Q: The target is trans-aconitate 2-methyltransferase: MSWDPSIYLKFDDKRTRPAAELLGRIQTDNPGEVVDLGCGPGNSTALLAARWPHAKITGVDSSQEMLDKAASTDLPATWTLADIATWRAAVPADVLFTNAALQWLGSHQSLFPSLMGEVAPGGILAIQMPRNFDAPSHTLLREAVEETNNSVLISLLRENPVADPDVYHRLLTPHASSIDIWETTYLQVLSGDDAVLAWTSGTALVPFTSALAGTERDRFVNSYRHKLAAAYPQEADGSTLFSFKRIFIVAQKH

The starting minibinder is: MSFYKRFSKGRTPEEKEIVVDVLADMSKYYYSDEDLTEEEHKDIFKKFEKSAKKKLKKLKKKKK

The predicted pose of the binder on its target:
């Protein structure tokens, strides 16, 4: 066995497991140029460096604070500050790897073909994104927002940031000799009362609670809490089961 | 006090619109990333607090 991504999985880091699973589907043995697009503090970059110790690895992120943390590691990588939406490779990438980053960007219709343009002939584009826009945590949030008839809250609603898998297949087909797209549903076992509300309070709920105060905020949160309790009932042991879906794409450039 | 109330208190309709625009920009980070760490949340929120302050200050200067 030349590579076992399970060695690097820590179940406390929800992003490391999908990064390792994505990396495990890449068949490249000795890439020269490897890019971690949206690298953050370098957790996925460490996986790339362990897999390909002789590759030239570049980590790209739009946050200087994250790159400062990445640079404090001893990883053999170059750290580049750039807007990942407009980033261009200095040298075509043999592996262009992006984990939990592109869902923040719009315009996937132009972005995905453009990223293939940054991949060397025979190289790999590897992408993972969360895809939970249609999960009850999100549909019930939108229902709760619309029920307020509050124009500020309604203006904060977003369209689905991540398309269906068939869209990505069609976008990549003109540029790729092979495409593998799959989805994984991770079952999160959450503790405590109102566990899904607690989860979304640090994520999807933040813009809406940031727009409200006092009694209006409490009514909104209580409405959403009630909807979540029906969709995600607490188990007999006190836990709450929360499914979390991610889409994975591995495409080899012509 | 919520972000909106804090930055909109005593403000004109134009200034309140700036605060809503900042919240809308911020929503792309929270709505699209379901597994933010506490550190990432803090960093994102601080960025948008600074953005709101800067944009409101700019608008006051243009009202001569």
């Amino acid at each position: 066995m030349s590579w076992d991504p399970s060695i690097y999985l820590k179940f406390d880091d929800k992003r490391t497991r999908p990064a390792a699973e994505l990396l495990g589907r890449i068949q490249t043995d000795n890439p020269g140029e490897v890019v971690d697009l949206g690298c953050g503090p370098g957790n996925s970059t460490a996986l790339l460096a362990a897999r390909w110790p002789h590759a030239k690895i570049t980590g790209v992120d739009s946050s200087q604070e994250m790159l400062d943390k990445a640079a404090s590691t001893d990883l053999p990588a170059t750290w580049t500050l750039a807007d990942i939406a407009t980033w261009r490779a200095a040298v075509p990438a043999d592996v262009l790897f992006t984990n939990a980053a592109l869902q923040w960007l719009g315009s996937h219709q132009s972005l995905f073909p453009s990223l293939m343009g940054e991949v060397a002939p025979g190289g790999i584009l590897a992408i993972q994104m969360p895809r939970n826009f249609d999960a009850p945590s999100h549909t019930l949030l939108r229902e709760a927002v619309e029920e307020t008839n509050n124009s500020v809250l309604i203006s904060l609603l977003r369209e689905n940031p991540v398309a269906d898998p068939d869209v990505y297949h069609r976008l990549l087909t003109p540029h790729a000799s092979s495409i593998d797209i799959w989805e994984t549903t991770y079952l999160q076992v959450l503790s405590g009362d109102d566990a899904v509300l607690a989860w979304t309070s640090g994520t999807a709920l933040v813009p809406f609670t940031s727009a409200l105060a006092g009694t209006e905020r409490d009514r909104f949160v209580n409405s959403y809490r009630h909807k979540l309790a029906a969709a995600y009932p607490q188990e007999a042991d006190g836990s709450t089961l929360f499914s979390f879906k991610r889409i994975f794409i591995v495409a080899q450039k012509h | 006090m919520s972000f909106y109330k804090r930055f909109s208190k005593g403000r004109t309709p134009e200034e309140k619109e700036i605060v809503v625009d900042v919240l809308a920009d911020m929503s792309k980070y929270y709505y699209s990333d379901e597994d933010l760490t506490e550190e990432e949340h803090k960093d994102i929120f601080k960025k948008f607090e600074k953005s709101a302050k800067k944009k409101l200050k700019k608008l006051k200067k243009k009202k001569k």

A: None of these binders has been made or assayed, so every structure and binding effect is a prediction.

Q: The first mutant is p.Met26Arg + p.Glu39His. The binder's Met26 grazes target Pro207 and Ser210, and its Glu39 forms a salt bridge with target Lys69. What happens?

A: It ranks far lower than the starting design, our template, and has no reliable bound model. Losing the charge pair or putting a charge near Pro207 could each contribute.

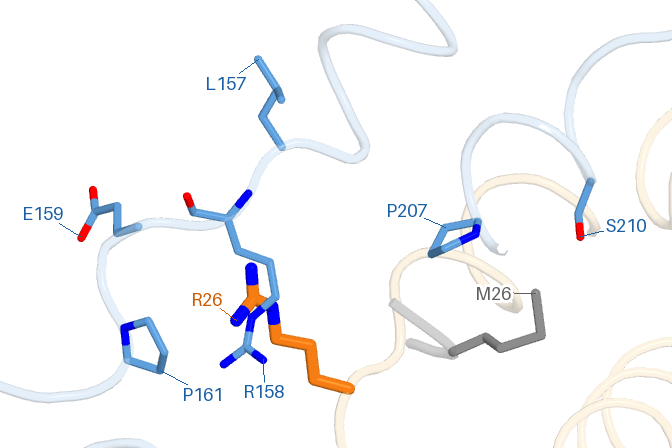
The p.Met26Arg substitution, overlaid on the template's pose near Pro207 and Ser210, with the old side chain gray, the new one orange and target residues blue. The close-ups each come from a single predicted structure, whose polar contacts are dashed; some don't hold up in repeat predictions, and the text doesn't count them.

Q: What about p.Phe3Met + p.Ser32Gln? Phe3 rests on target Ser210 and shares a backbone hydrogen bond with it, while loop residue Ser32 touches target Gln103.

A: The pair is predicted to impair binding. Gln32 adds target Pro161, but Met3 only brushes Ser210 and loses the hydrogen bond, which may outweigh that gain.

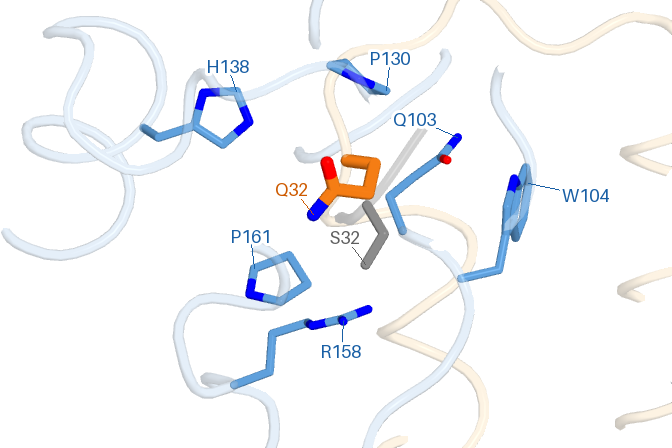
The p.Ser32Gln site with target Gln103 and Pro161.

Q: In p.Val20Met + p.Tyr31Glu, Val20 of helix 2 normally meets target Val152, and loop residue Tyr31 lies against target Phe133, His138 and Arg158. How does it fare?

A: It is a much poorer predicted binder, and its placement is uncertain. Glutamate probably cannot replace a ring in that partly aromatic site, though the longer Met20 may also interfere.

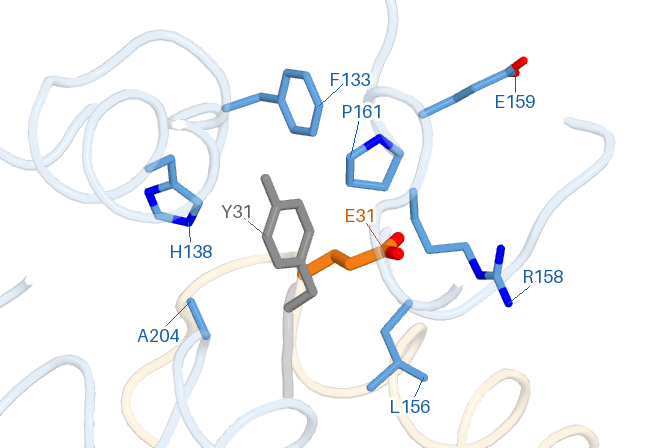
The p.Tyr31Glu site with target Phe133, His138 and Arg158.

Q: And p.Phe3Tyr + p.Ser32Glu, again at the residues touching target Ser210 and Gln103?

A: This ranks lower. Tyr3 keeps the backbone bond but loses the packing. Glu32 gains contacts with target Arg131, Asn132, Phe133 and Pro161, including hydrogen bonds, yet burying a carboxylate may cost more than these return.

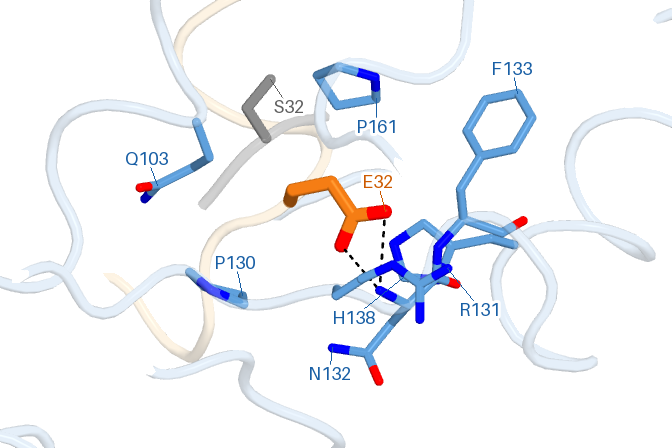
The p.Ser32Glu site with target Gln103, Arg131, Asn132 and Phe133.

Q: Next is p.Val20Pro + p.Lys28His. Val20 contacts target Val152, and Lys28 skims target Trp104 and Arg158.

A: It is computed to be strongly unfavorable, with no dependable pose. Proline lacks the amide hydrogen that helices rely on, so it may distort helix 2, although its effect is not separated from that of His28.

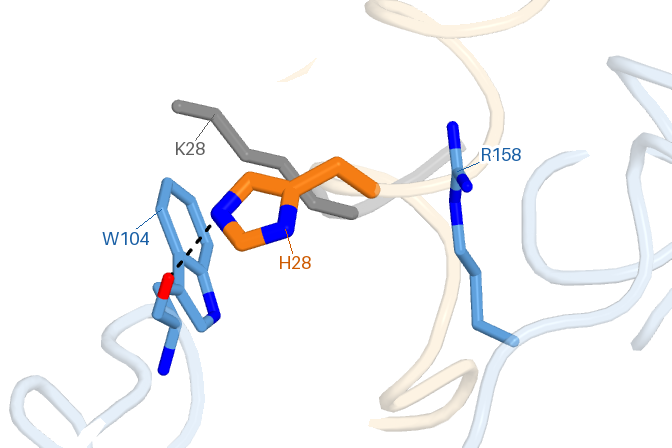
The p.Lys28His site with target Trp104 and Arg158.

Q: How about p.Tyr30Met + p.Ser32Thr? Tyr30 sits on target Thr203, Val206 and Pro207, with a backbone bond to Ala204, and Ser32 meets target Gln103.

A: The mutant is inferior by the score. Met30 preserves those contacts and binder Met26 settles onto Pro207, but Thr32 hardly reaches Gln103. A flexible chain may fill the site less well than a ring, or threonine's branch may suit the loop poorly.

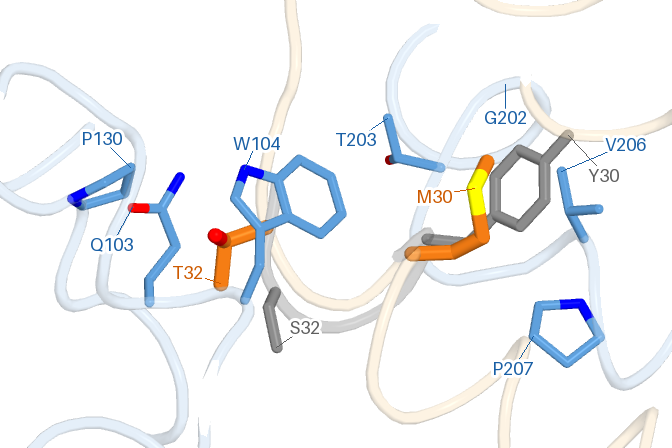
The p.Tyr30Met + p.Ser32Thr sites with target Gln103, Thr203, Val206 and Pro207.

Q: What does p.Ser32Glu + p.Glu39Leu do to the residues facing target Gln103 and Lys69?

A: It is predicted to impair binding. Glu32 adds Pro161, Leu39 touches target Glu65, Met66 and Lys69 without a salt bridge, and binder Leu23 leaves target Ser210. Every mutant enlarging Ser32 has ranked lower, hinting that small is preferable, though each carries a second substitution.

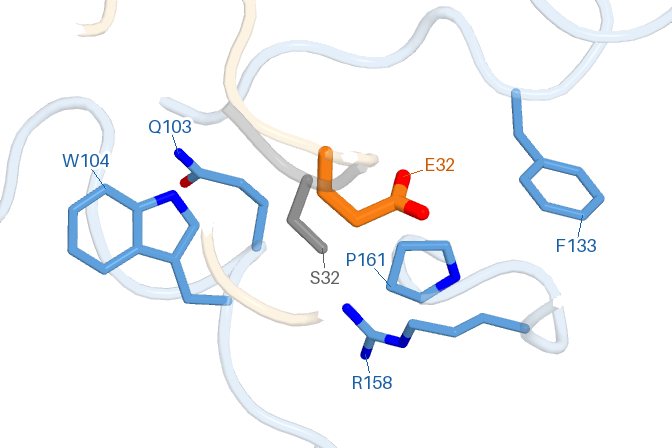
The p.Ser32Glu site with target Gln103 and Pro161.

Q: Consider p.Leu23Phe + p.Glu34Arg. Leu23 lies against target Ser210 and Ala211, and Glu34 against target Phe244.

A: This ranks far lower, and no trustworthy complex emerges. Arginine would bring positive charge near target Lys14, Arg15 and Arg246, and phenylalanine may crowd the helix contact.

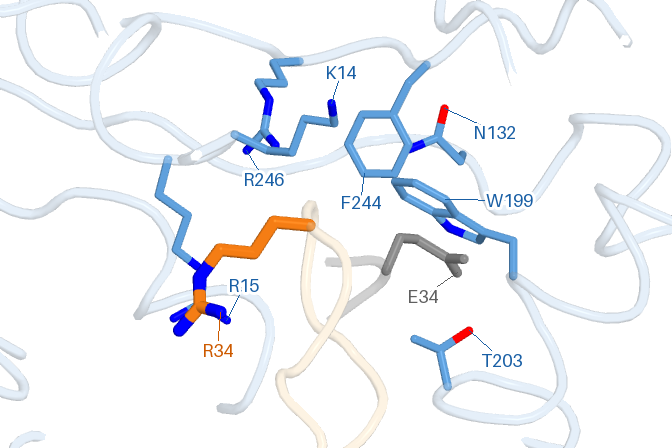
The p.Glu34Arg substitution, overlaid on the template's pose near target Arg15, Phe244 and Arg246.

Q: Then p.Tyr30Phe + p.Asp35Pro? Tyr30 covers target Thr203, Val206 and Pro207, while Asp35 touches target Lys14 and pairs with Arg246.

A: It is a better predicted binder and becomes the template. Phe30 keeps the same contacts, so the hydroxyl seems dispensable. Pro35 trades the salt bridge for packing on target Trp199 and may stiffen the loop, while binder Leu23 loses target Ser210. Either substitution could supply the benefit.

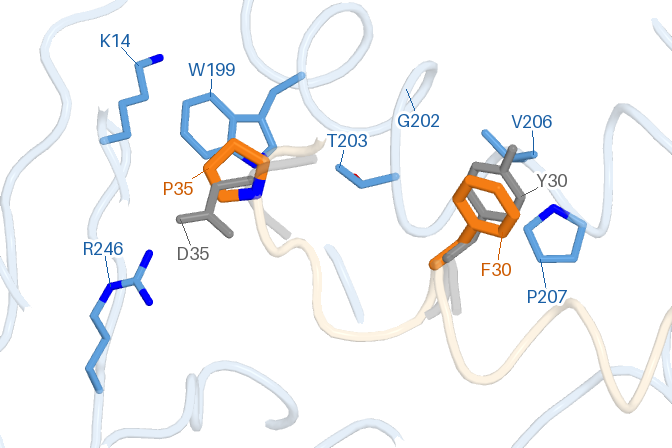
The p.Tyr30Phe + p.Asp35Pro sites with target Lys14, Trp199, Val206 and Pro207.

Q: What follows from p.Pro35Leu + p.Leu36Gln? Pro35 touches target Lys14 and Trp199, and Leu36 brushes target Arg15, Trp104 and Gly202.

A: The combination is computed to be unfavorable. Leu35 keeps Trp199 but loses Lys14, and Gln36 remains peripheral. The loop may miss proline's rigidity or the hydrophobic side chain at 36.

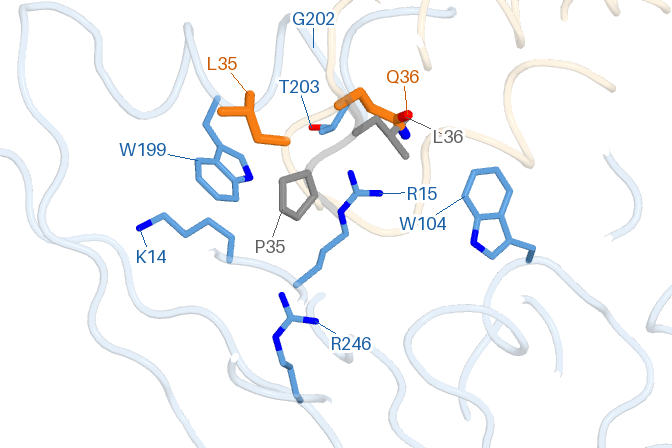
The p.Pro35Leu + p.Leu36Gln sites with target Lys14, Trp104, Trp199 and Gly202.

Q: And p.Phe3Gln + p.Glu34Ala? Phe3 has its backbone bond to target Ser210, and Glu34 now contacts target Arg15 and Ala100 and pairs with Arg246.

A: The rank is essentially unchanged, so the template stays. Gln3 makes no lasting contact, while Ala34 touches Arg15 and Trp199 and bonds to Arg15 through its backbone. The salt bridge appears replaceable, perhaps offset by these new contacts.

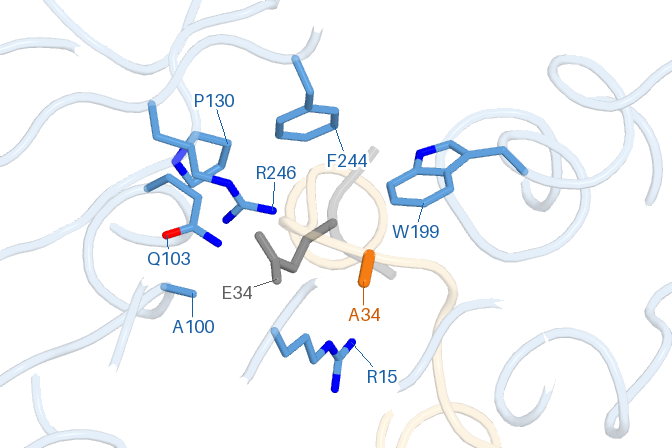
The p.Glu34Ala site with target Arg15, Trp199 and Arg246.

Q: In p.Lys5Leu + p.Phe30Thr, Lys5 starts against target Ala213 and Phe30 against target Thr203, Val206 and Pro207. What is the result?

A: It ranks lower. Both new side chains only graze the target, and position 30 loses its backbone bond to Ala204. Threonine is probably too small to cover the patch.

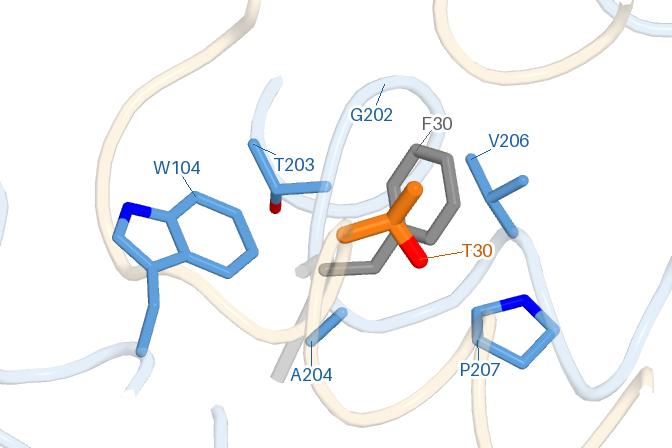
The p.Phe30Thr site with target Thr203, Ala204, Val206 and Pro207.

Q: What of p.Met26Thr + p.Tyr29Met? Met26 just reaches target Ser210, and Tyr29 leans on target Trp104.

A: By the score it is greatly inferior. Thr26 has no stable contact, while Met29 still meets Trp104. These modest contact changes leave the size of the drop unexplained; lost aromatic packing or threonine's weaker helix preference may matter.

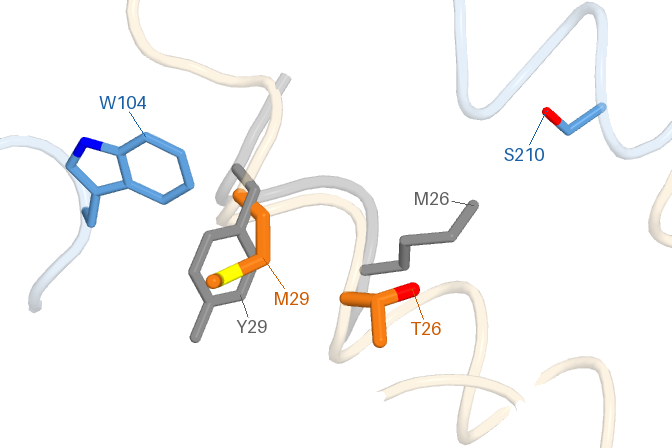
The p.Met26Thr + p.Tyr29Met sites with target Trp104 and Ser210.

Q: Now p.Lys5Pro + p.Asp33Gly. Lys5 touches target Ala213. Asp33 hydrogen-bonds to target Ser137, His138, Trp199, Thr203 and Ala204, and contacts Phe244.

A: This is predicted to improve binding, and both substitutions enter the template. Gly33 retains only the backbone bond to Trp199, and Pro5 moves onto Ala211. The binder's Ser2, Tyr4 and Leu23 gain target Thr209, Val152 and Leu156, respectively. Removing a buried charge may help, as may reseating helix 1.

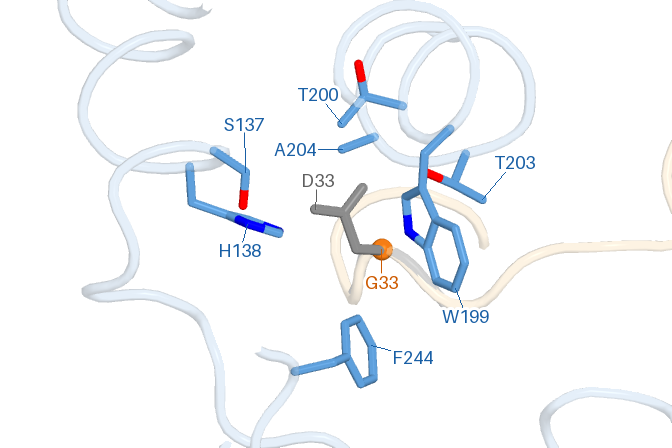
The p.Asp33Gly site with target Ser137, His138, Trp199 and Thr203.

Q: How does p.Leu23Gln + p.Phe45Gln compare? Leu23 contacts target Leu156 and Ala211, and Phe45 in helix 3 contacts target Val206 and Ser210.

A: It ranks far lower, without a credible docked position. Two polar amides likely suit these largely nonpolar surfaces poorly and could also loosen the binder's fold.

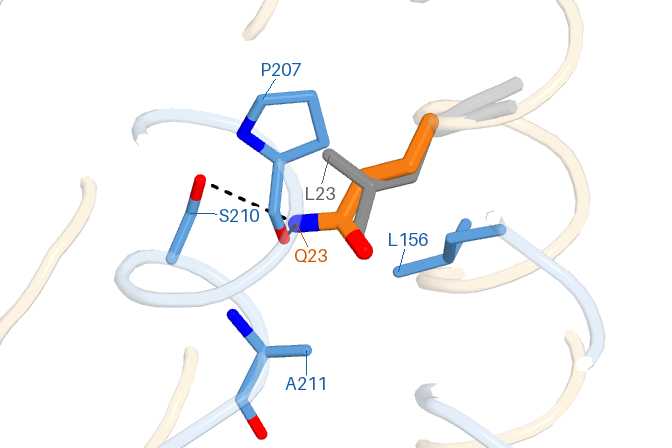
The p.Leu23Gln site with target Leu156 and Ala211.

Q: And p.Ala24Phe + p.Phe30Leu? Ala24's backbone bonds to target Arg158, and Phe30 occupies the patch around target Val206.

A: The pair is predicted to impair binding severely. The binder shifts, with Phe24 meeting target Trp104 and Arg158 and Leu30 keeping only Val206. Binder Val20, Tyr29 and Tyr31 lose target Val152, Trp104 and Phe133. Added bulk at 24 may displace a helix that Leu30 holds less well.

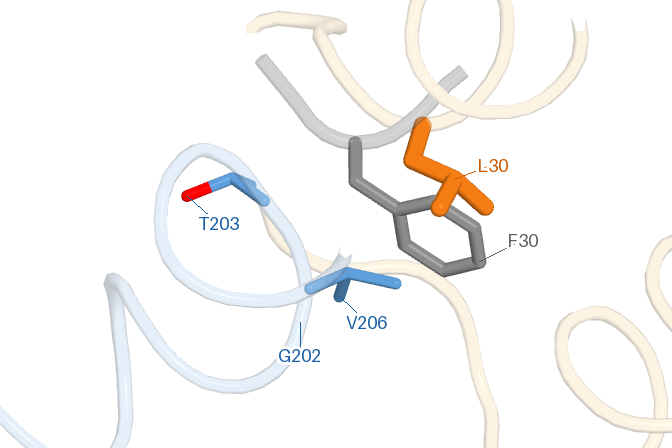
The p.Phe30Leu site with target Gly202, Thr203 and Val206, the old binder overlaid on the new pose.

Q: What about p.Leu36Phe + p.His41Ile? Leu36 skims target Arg15, Gly202 and Thr203, while His41 hydrogen-bonds to Gly202 and touches Val206.

A: It is superior by the score and becomes the template. Phe36 forms a backbone bond with Gly202, and Ile41 gives Val206 a nonpolar partner. Binder Tyr29 and Tyr31 gain backbone bonds to target Trp104 and Gln103, although Gly33 loses Trp199 and Glu39 leaves Lys69. The loop may be better seated overall.

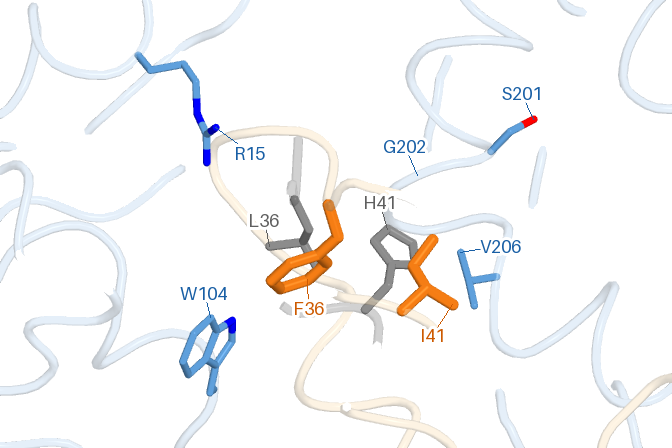
The p.Leu36Phe + p.His41Ile sites with target Gly202 and Val206.

Q: Take p.Tyr31Trp + p.Phe36Lys. Tyr31 now nestles among target Gln103, Pro130, Phe133, His138 and Pro161, hydrogen-bonding to Gln103, Trp104, Pro130, Asn132 and Phe133. Phe36 bonds to target Gly202.

A: This is a much poorer predicted binder. Trp31 reaches target Leu141 and Phe208 but exchanges that network for a backbone bond to His138. Lys36 keeps the Gly202 bond and touches Trp104. Tyrosine's size and hydroxyl probably fit better, though the added charge may also hurt.

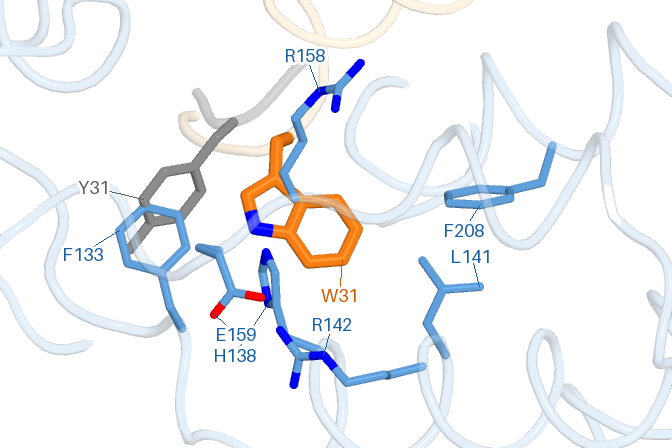
The p.Tyr31Trp site with target Phe133, His138, Leu141 and Phe208.

Q: Which design is best overall?

A: It carries p.Lys5Pro + p.Tyr30Phe + p.Asp33Gly + p.Asp35Pro + p.Leu36Phe + p.His41Ile, ranks far higher than the start and has a confidently modelled interface: MSFYPRFSKGRTPEEKEIVVDVLADMSKYFYSGEPFTEEEIKDIFKKFEKSAKKKLKKLKKKKK

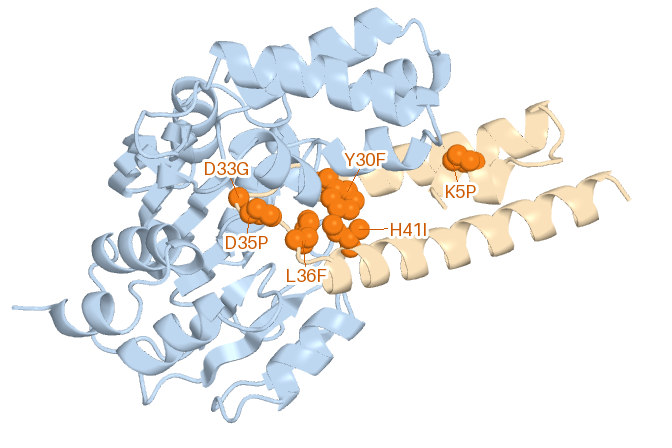
The final complex, with the target pale blue, the binder pale orange and substituted side chains as orange spheres.

Q: What does this target want from a binder?

A: The predictions favor aromatic residues at binder positions 29 to 31: tyrosine against target Trp104, phenylalanine over target Val206 and Pro207, and tyrosine bonding around target Asn132 and Phe133. The following loop does best with small Ser32 and Gly33, Pro35 against target Trp199, and Phe36, with its backbone bonded to target Gly202.

Nonpolar support comes from binder Val20 and Leu23 near target Val152 and Leu156, Pro5 on target Ala211, and Ile41 and Phe45 on target Val206. The predictions argue against bulk at 24 or 32, proline within helix 2, positive charge at 34 and polar replacements for the hydrophobic supports. Because the substitutions all come in pairs, each single-position preference remains an inference.